# Shaping a nanobody against a HEPN AbiU2-like protein

An arginine sits among acidic and aromatic side chains on a helical face of the HEPN AbiU2-like domain-containing protein from Enterococcus faecalis, the target of this nanobody. All structures and effects on binding described here are computed, and none is measured.

Target sequence: MNNVEKQKALRIKKNLDFLWECTREMNAYFQIIQNIIKNKSLNTDLIAISPTFYQYTYNALILATFSEVSRIYDRKSNTNFFKFLENCKENRELLLKMNEENLKEVGGSFDFGITVSSEYIDENLDCIDQRLWEFEITFKHLKTQRDRIYAHNESKSFDTIKTIIEKNSNILSDMRALITFTTETLEWLYNVIAQKHCSRLPINIDDLDNTLIVLKSVFTSR

Starting nanobody: QLQLVETGGGLVKPGGSLRLSCVVSGFIFLIYVMAWVRQAPGKELEWVSSIDPLAETTYYEDSVKGRFTISTDNAKNTLYLQMSSLKPEDTAVYYCARAYSRNSPYNYWGQGTQVTVSS

In silico complex, binder last:
Amino acid sequence: MNNVEKQKALRIKKNLDFLWECTREMNAYFQIIQNIIKNKSLNTDLIAISPTFYQYTYNALILATFSEVSRIYDRKSNTNFFKFLENCKENRELLLKMNEENLKEVGGSFDFGITVSSEYIDENLDCIDQRLWEFEITFKHLKTQRDRIYAHNESKSFDTIKTIIEKNSNILSDMRALITFTTETLEWLYNVIAQKHCSRLPINIDDLDNTLIVLKSVFTSR
Amino acid sequence: QLQLVETGGGLVKPGGSLRLSCVVSGFIFLIYVMAWVRQAPGKELEWVSSIDPLAETTYYEDSVKGRFTISTDNAKNTLYLQMSSLKPEDTAVYYCARAYSRNSPYNYWGQGTQVTVSS
């Protein structure tokens, strides 16, 4: 690659890294939301000891997830998914060169070695672009539903958390689909141009379970 | 290289079961909508079932609901159609097909696998 191509490649990798950081944060927040929902069902008595904590934590995590989604999907953001993917499409030949360079650098001992074709890149980018338009609609819908996520009510019990979760079930499903699409797309790009393993989540993301196990053993030992 | 390869067809008696597989290569399996479409002898193509992994939804033609199950194994890039309670009218060539979205036309097709339900 010449010096101009090398600078464009570094910019693409830098923007991919930025979007991936946002994606990791929203995966982490959403995983904790799912863990709270799971433990509402499995450990209702333990959750009910501190219902206000879980209510405000759930609401804060929903808002934090939406904040990261907005950094990725709002066209007014400086680095957004639409601008990034347009740049990838404009530089399709460069992506192929980046794949070839990375394959040579790692040699034969890495976990992947698929030589990609221009058709492979084109077909996947075209599908991603069409699905991105669908998820832009999803994002706009979520944006208008944001105030419904706020759990401001006169009761601060666990029943309030259950009611909020049930009321917002379509929003959570839409968020899950959007997070999955974003995560799979960015992982695919890493596999093509960077050849590195990407971790979606912090190692101990589910460690609330450890706390509840200890708390449960204290209750049963009495 | 983009490929869709169907297997698992064969001859089966009415009331029997078959599992069709479609092994996929050359694209990001999860972001596409996948479908099974069949063609009986002398008839037009008939949509059977679709799956959208991102929306976590499955769709079935009315005549196969409760008898057929569409699923995926994303680690193996494989689409399945589990068929049970098979009837002679299920006799057809079964194709797996790919679309960009549920509302998009199918843009890639396999070669098909023959299913014959006969006494």

Numbering runs sequentially along each chain and follows no antibody scheme. The arginine is the target's Arg131, which forms a salt bridge with the binder's Asp52. Each round makes changes to the running best, initially the starting nanobody.

## The CDR1 and CDR3 loops and their neighbours

What do L30F, Y32K and R98E do together? Their predicted effect is negative, and the variant cannot be placed reliably on the target. In the starting binder, Leu30 rests against the target's Glu184, Tyr32 hydrogen-bonds to Asn124 and the Glu123 backbone, and Arg98 pairs with Glu123. Reversing that arginine's charge plausibly brings repulsion, though no single change can be blamed.

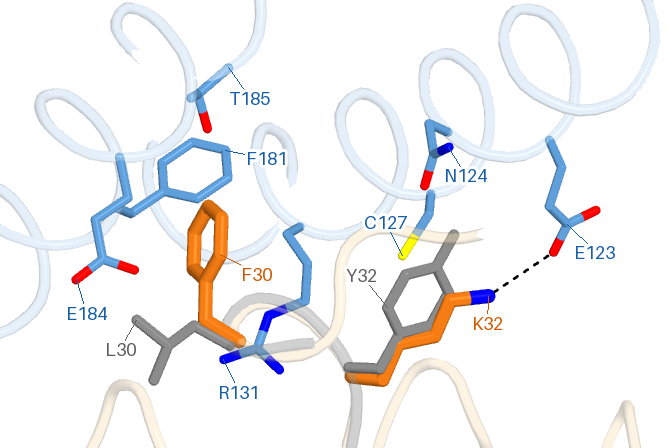
Y32K and L30F near target Glu123, Asn124 and Glu184, with old side chains in gray, new ones in orange and target residues in blue. Only one of the repeated predictions is pictured each time, with dashes for its possible hydrogen bonds; the text goes by what most predictions agree on, which may be fewer bonds.

How does I28N fare? It is expected to reduce affinity. The binder's Ile28 lies against the target's Asn124 and Trp188. The variant's position is uncertain, but a polar amide probably suits the tryptophan ring less well than a hydrocarbon does.

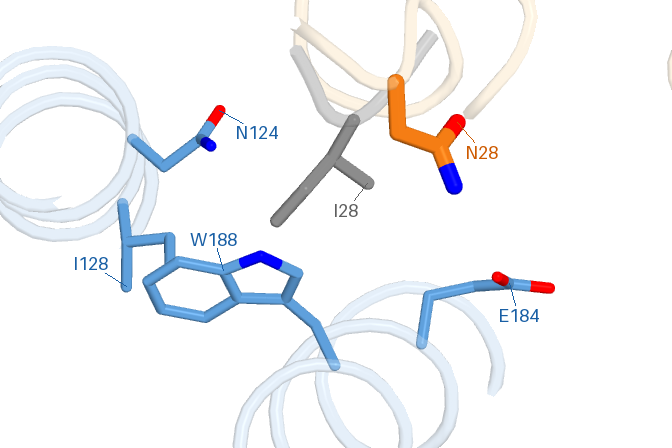
I28N laid onto the earlier design's pose, beside target Asn124 and Trp188.

What follows from Y100K? The result is a predicted loss. The binder's Tyr100 hydrogen-bonds to the target's Glu123 and covers Asp126, Cys127 and Gln130. No dependable structure emerges with lysine, whose slender chain may be a poor substitute for a broad ring.

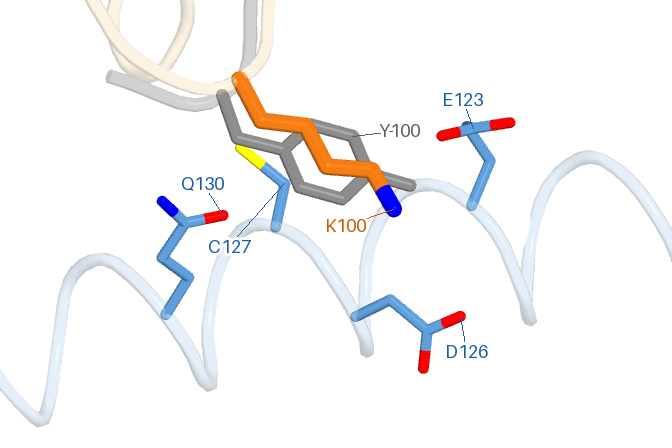
Y100K beside target Glu123, Asp126, Cys127 and Gln130.

What happens with I28V, I31M and L54W? The modelled interface deteriorates, leaving the binding geometry unclear. Beforehand, the binder's Ile28 meets the target's Trp188, Ile31 nestles against Cys127, Ile128 and Phe181, and Leu54 touches Phe135, Thr180 and Phe181. All the replacements are hydrophobic, so size or shape presumably matters somewhere in this set.

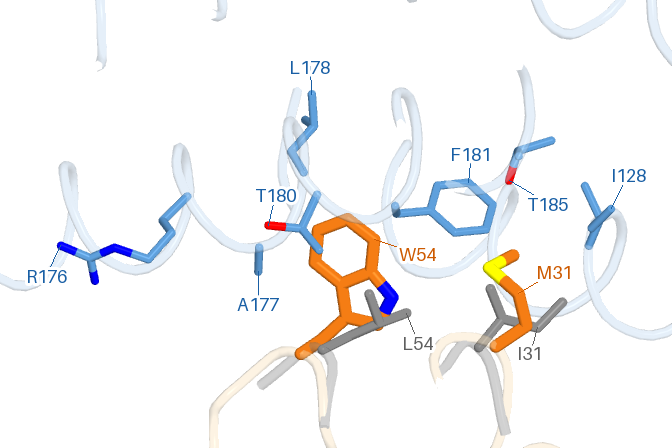
L54W and I31M laid onto the earlier design's pose, near target Ile128, Thr180 and Phe181.

What about Y32F, Y100F and S101T? This combination is predicted to weaken binding and gives no trustworthy placement. Phenylalanine lacks the hydroxyl that the binder's tyrosines can offer to the target's Glu123 and Asn124, which may explain the loss. Threonine also adds a methyl where Ser101 bonds to the target's Gln130 and Glu134, so the causes stay entangled.

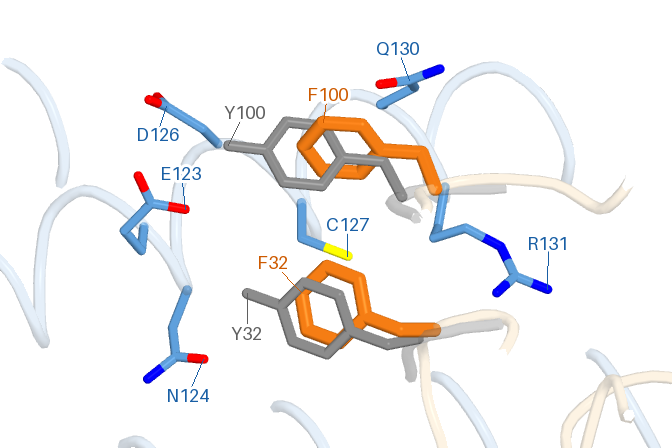
Y100F and Y32F laid onto the earlier design's pose, near target Glu123, Asn124 and Cys127.

## CDR2 and the surface around target Phe135

What does A55R do to the starting nanobody? It brings a large predicted gain and enters the running best. The binder's Ala55 has no lasting contact, whereas Arg55 forms salt bridges with the target's Glu134 and Asp174, hydrogen-bonds to Thr138, and lies along Phe135 and Ala177. Arginine seems to suit this patch because its stem can cross nonpolar surface while its charged tip reaches the acids. That apparently outweighs a new close approach between the binder's Asp52 and the similarly charged Glu134.

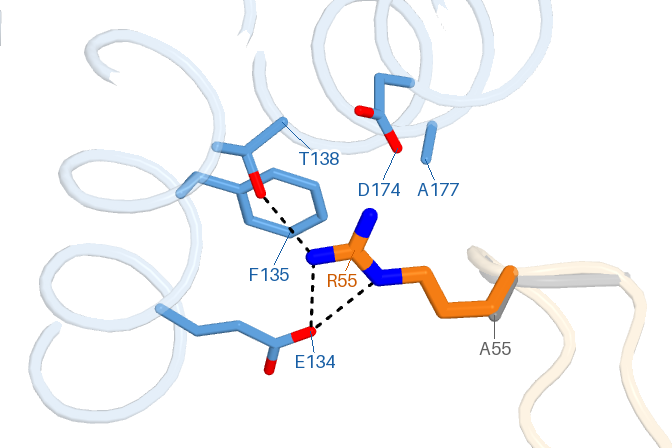
A55R among target Glu134, Phe135, Thr138, Asp174 and Ala177.

## CDR3 along target Cys127 and Gln130

How does Y100K behave with Arg55 in place? Its predicted effect is again negative. Lys100 forms a salt bridge with the target's Asp126 and still touches Cys127 and Gln130, but gives up the hydrogen bond to Glu123. Although the binder's Tyr108 now bonds to Glu123, its Ser101 and Ser104 both lose their bonds to Gln130. The tyrosine at 100 may therefore help position the surrounding loop.

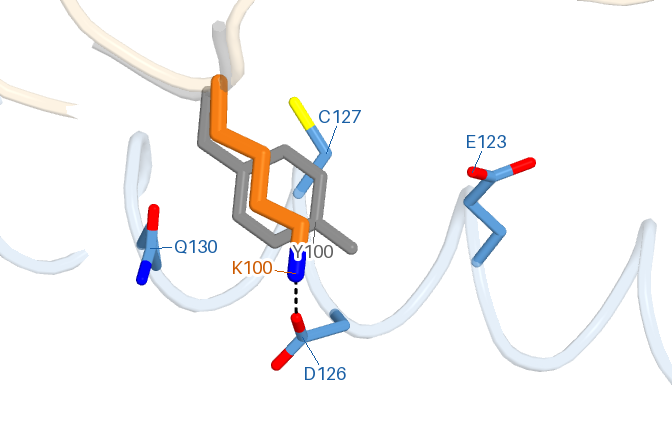
Y100K with target Glu123, Asp126, Cys127 and Gln130.

Where do Y100D and S101N lead? They are expected to reduce affinity. Asn101 preserves the hydrogen bond to the target's Gln130, but Asp100 retains only Cys127 among the tyrosine's partners. A short acid seems ill suited to a surface bearing Glu123 and Asp126, though this round does not isolate it.

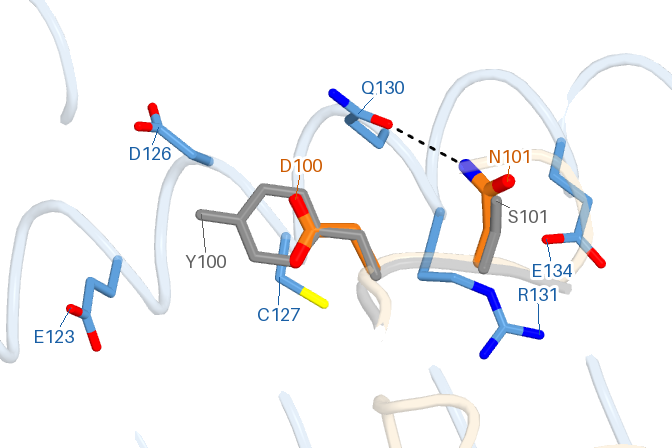
Y100D and S101N near target Glu123, Asp126, Cys127 and Gln130.

## The loops around target Arg131

What is the effect of L54A? The modelled interface deteriorates sharply. The binder's Leu54 fits against the target's Phe135, Thr180 and Phe181, whereas alanine only grazes the patch. Next door, the binder's Arg55 loses its salt bridge to Asp174. Leucine probably both buries aromatic surface and helps seat its neighbour.

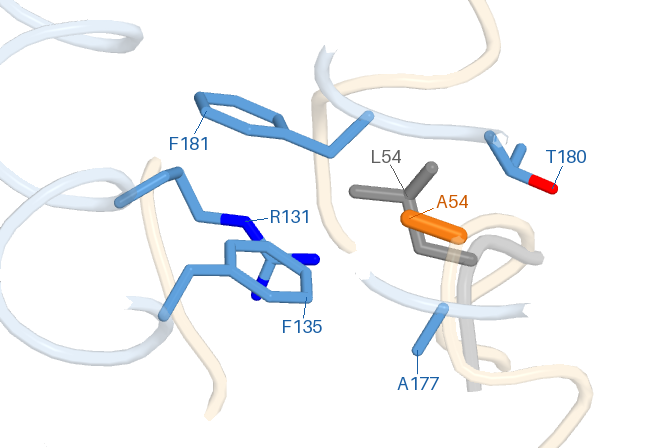
L54A facing target Phe135, Thr180 and Phe181.

How do L30I and S101T compare with the running best? They are predicted to strengthen binding, and both are carried forward. Ile30 touches the target's Glu184 as leucine does, while Thr101 trades a hydrogen bond to Gln130 for glancing contact. The binder's Arg55 also comes near the positive Arg131. These contacts do not explain the gain.

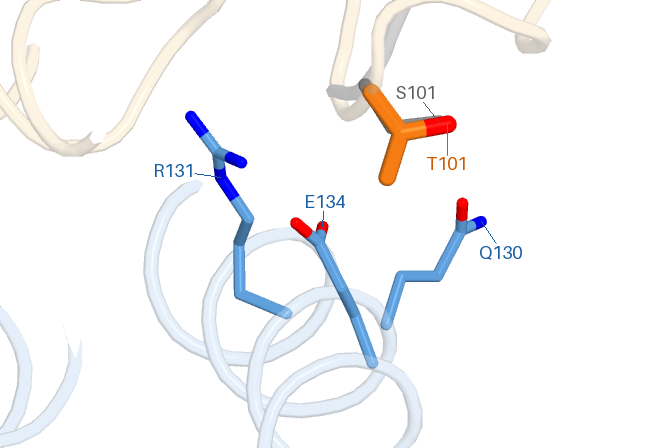
S101T beside target Gln130, Arg131 and Glu134.

What comes of G26E, L54I and T101Y? Predicted binding is about the same, so none is kept. Glu26, like glycine, hardly reaches the target. Ile54 holds on to the target's Phe135 and Phe181, exchanging Arg131 and Thr180 for Ala177. Tyr101 leans on Gln130, which loses its bond to the binder's Ser104. Isoleucine appears to supply enough nonpolar bulk at 54, although opposing effects could be cancelling.

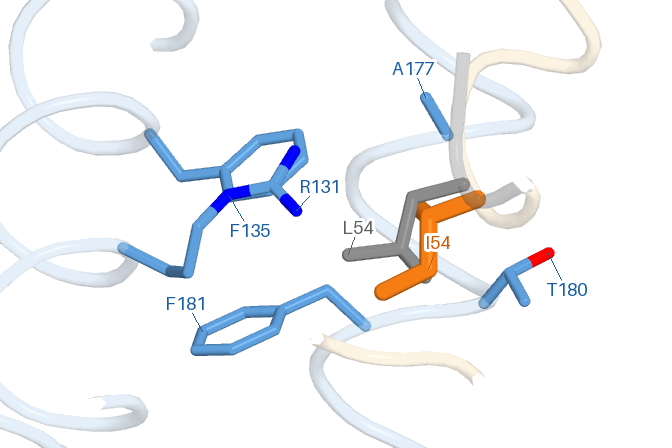
L54I among target Arg131, Phe135, Ala177, Thr180 and Phe181.

And I30L, Y32N and S104D? The predicted effect is roughly neutral, and the running best stands. Asn32 loses the tyrosine's hydrogen bonds to the target's Glu123 and Asn124, and Asp104 loses the bond to Gln130. Meanwhile, the binder's Leu30 adds contact with Thr180, its Leu2 meets Glu123, its Ile28 reaches Ile128, and its Gly26 backbone bonds to Asn124. These additions may offset the losses.

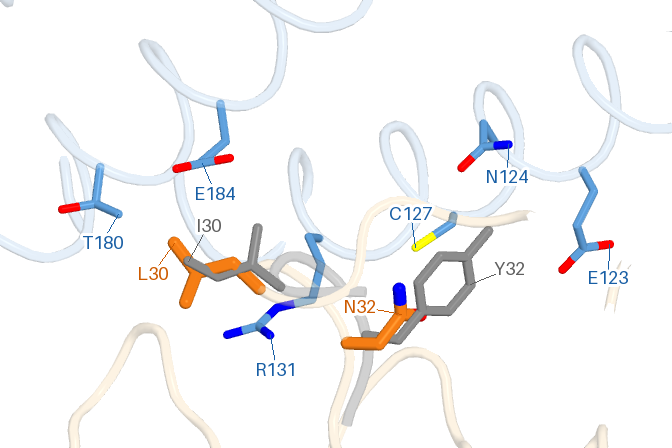
Y32N and I30L near target Glu123, Asn124, Thr180 and Glu184.

What if the changes are D52Q and T101H? The predicted loss is large, and no reliable arrangement is found. Neutral glutamine cannot reproduce the salt bridge from Asp52 to the target's Arg131, which is a likely cause. Histidine might also crowd a spot where Thr101 only brushes the target's Gln130, Arg131 and Glu134.

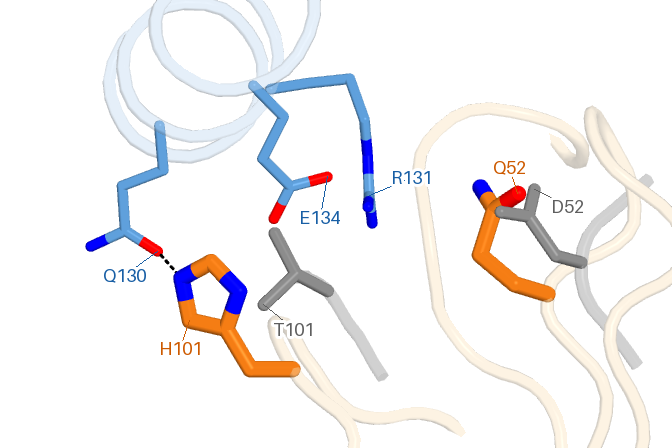
T101H and D52Q around target Gln130, Arg131 and Glu134.

## CDR1, CDR2 and the target's aromatic rings

How does the interface respond to I28F, I30L and I31L? They are expected to enhance affinity, and all three join the running best. Phe28 keeps the backbone hydrogen bond to the target's Asn124 and the contact with Trp188, while its other packing shifts from Asn124 to Glu184. Leu31 exchanges Cys127 for Phe181, retaining Ile128 and its backbone bond to Arg131, and Leu30 stays on Glu184. Elsewhere, the binder's Leu2 and Thr101 settle against Glu123 and Gln130, respectively. A closer fit to the aromatic rings is plausible, but the credit belongs to the set.

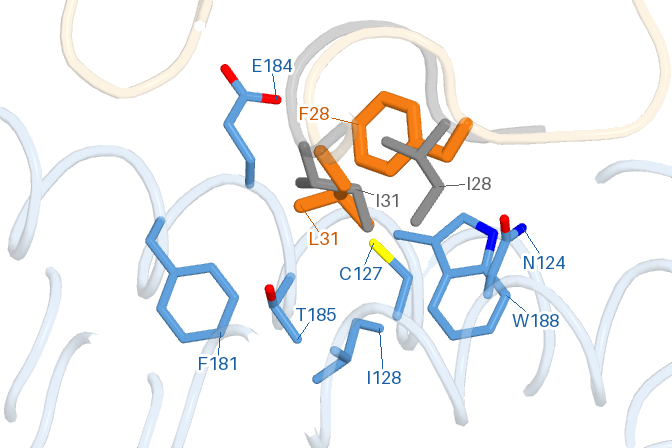
I31L and I28F against target Ile128, Phe181, Glu184 and Trp188.

What do V33I and R55I bring? They are predicted to weaken binding and are not kept. Either residue at binder position 33 merely skims the target's Arg131. Ile55 still covers Phe135 and Ala177 but cannot bond to Glu134, Asp174 or Thr138. Together with the A55R round, this suggests that arginine's charged tip matters beyond its bulk.

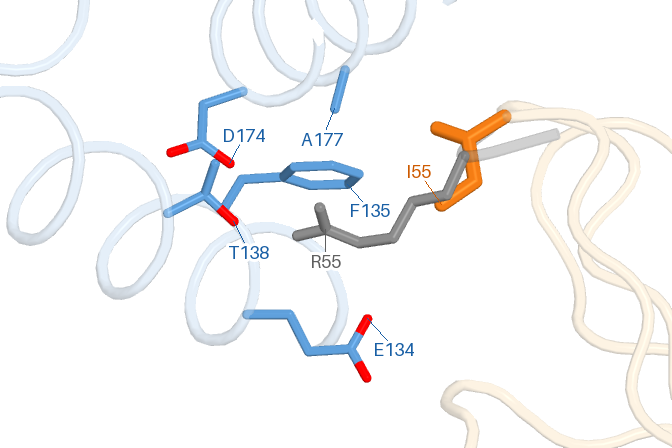
R55I beside target Glu134, Phe135, Thr138, Asp174 and Ala177.

## The whole interface

The best design overall differs from the start by I28F, I31L, A55R and S101T. It shows a large predicted gain, and its interface is modelled with confidence.

Its sequence: QLQLVETGGGLVKPGGSLRLSCVVSGFFFLLYVMAWVRQAPGKELEWVSSIDPLRETTYYEDSVKGRFTISTDNAKNTLYLQMSSLKPEDTAVYYCARAYTRNSPYNYWGQGTQVTVSS

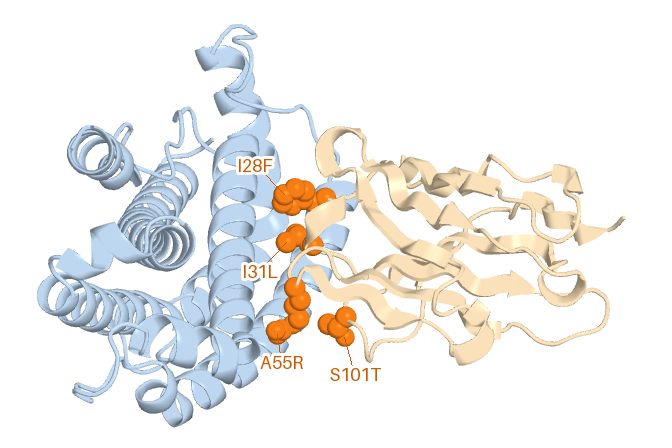
The final complex, with the target in pale blue, the binder in pale orange and side chains that differ from the start as orange spheres.

The clearest preferences come from single changes. The predictions favor arginine at binder position 55, reaching the target's Glu134 and Asp174. Beside it they favor leucine, or perhaps isoleucine, at 54 against Phe135 and Phe181, and in CDR3 they favor tyrosine at 100 across Glu123, Cys127 and Gln130.

Less certainly, since the evidence comes mostly from combined changes, they favor the binder's Asp52 opposite the target's Arg131 and its Arg98 opposite Glu123. In CDR1 they prefer hydrophobic side chains, with Phe28 on the target's Trp188, Leu31 on Ile128 and Phe181, and leucine or isoleucine at 30. Binder positions 32, 101 and 104 appear more adaptable, depending on the accompanying changes.

For predicted affinity, avoid asparagine at 28, alanine at 54 and charged residues at 100, and be wary of removing the negative charge at 52 or the positive charges at 55 and 98.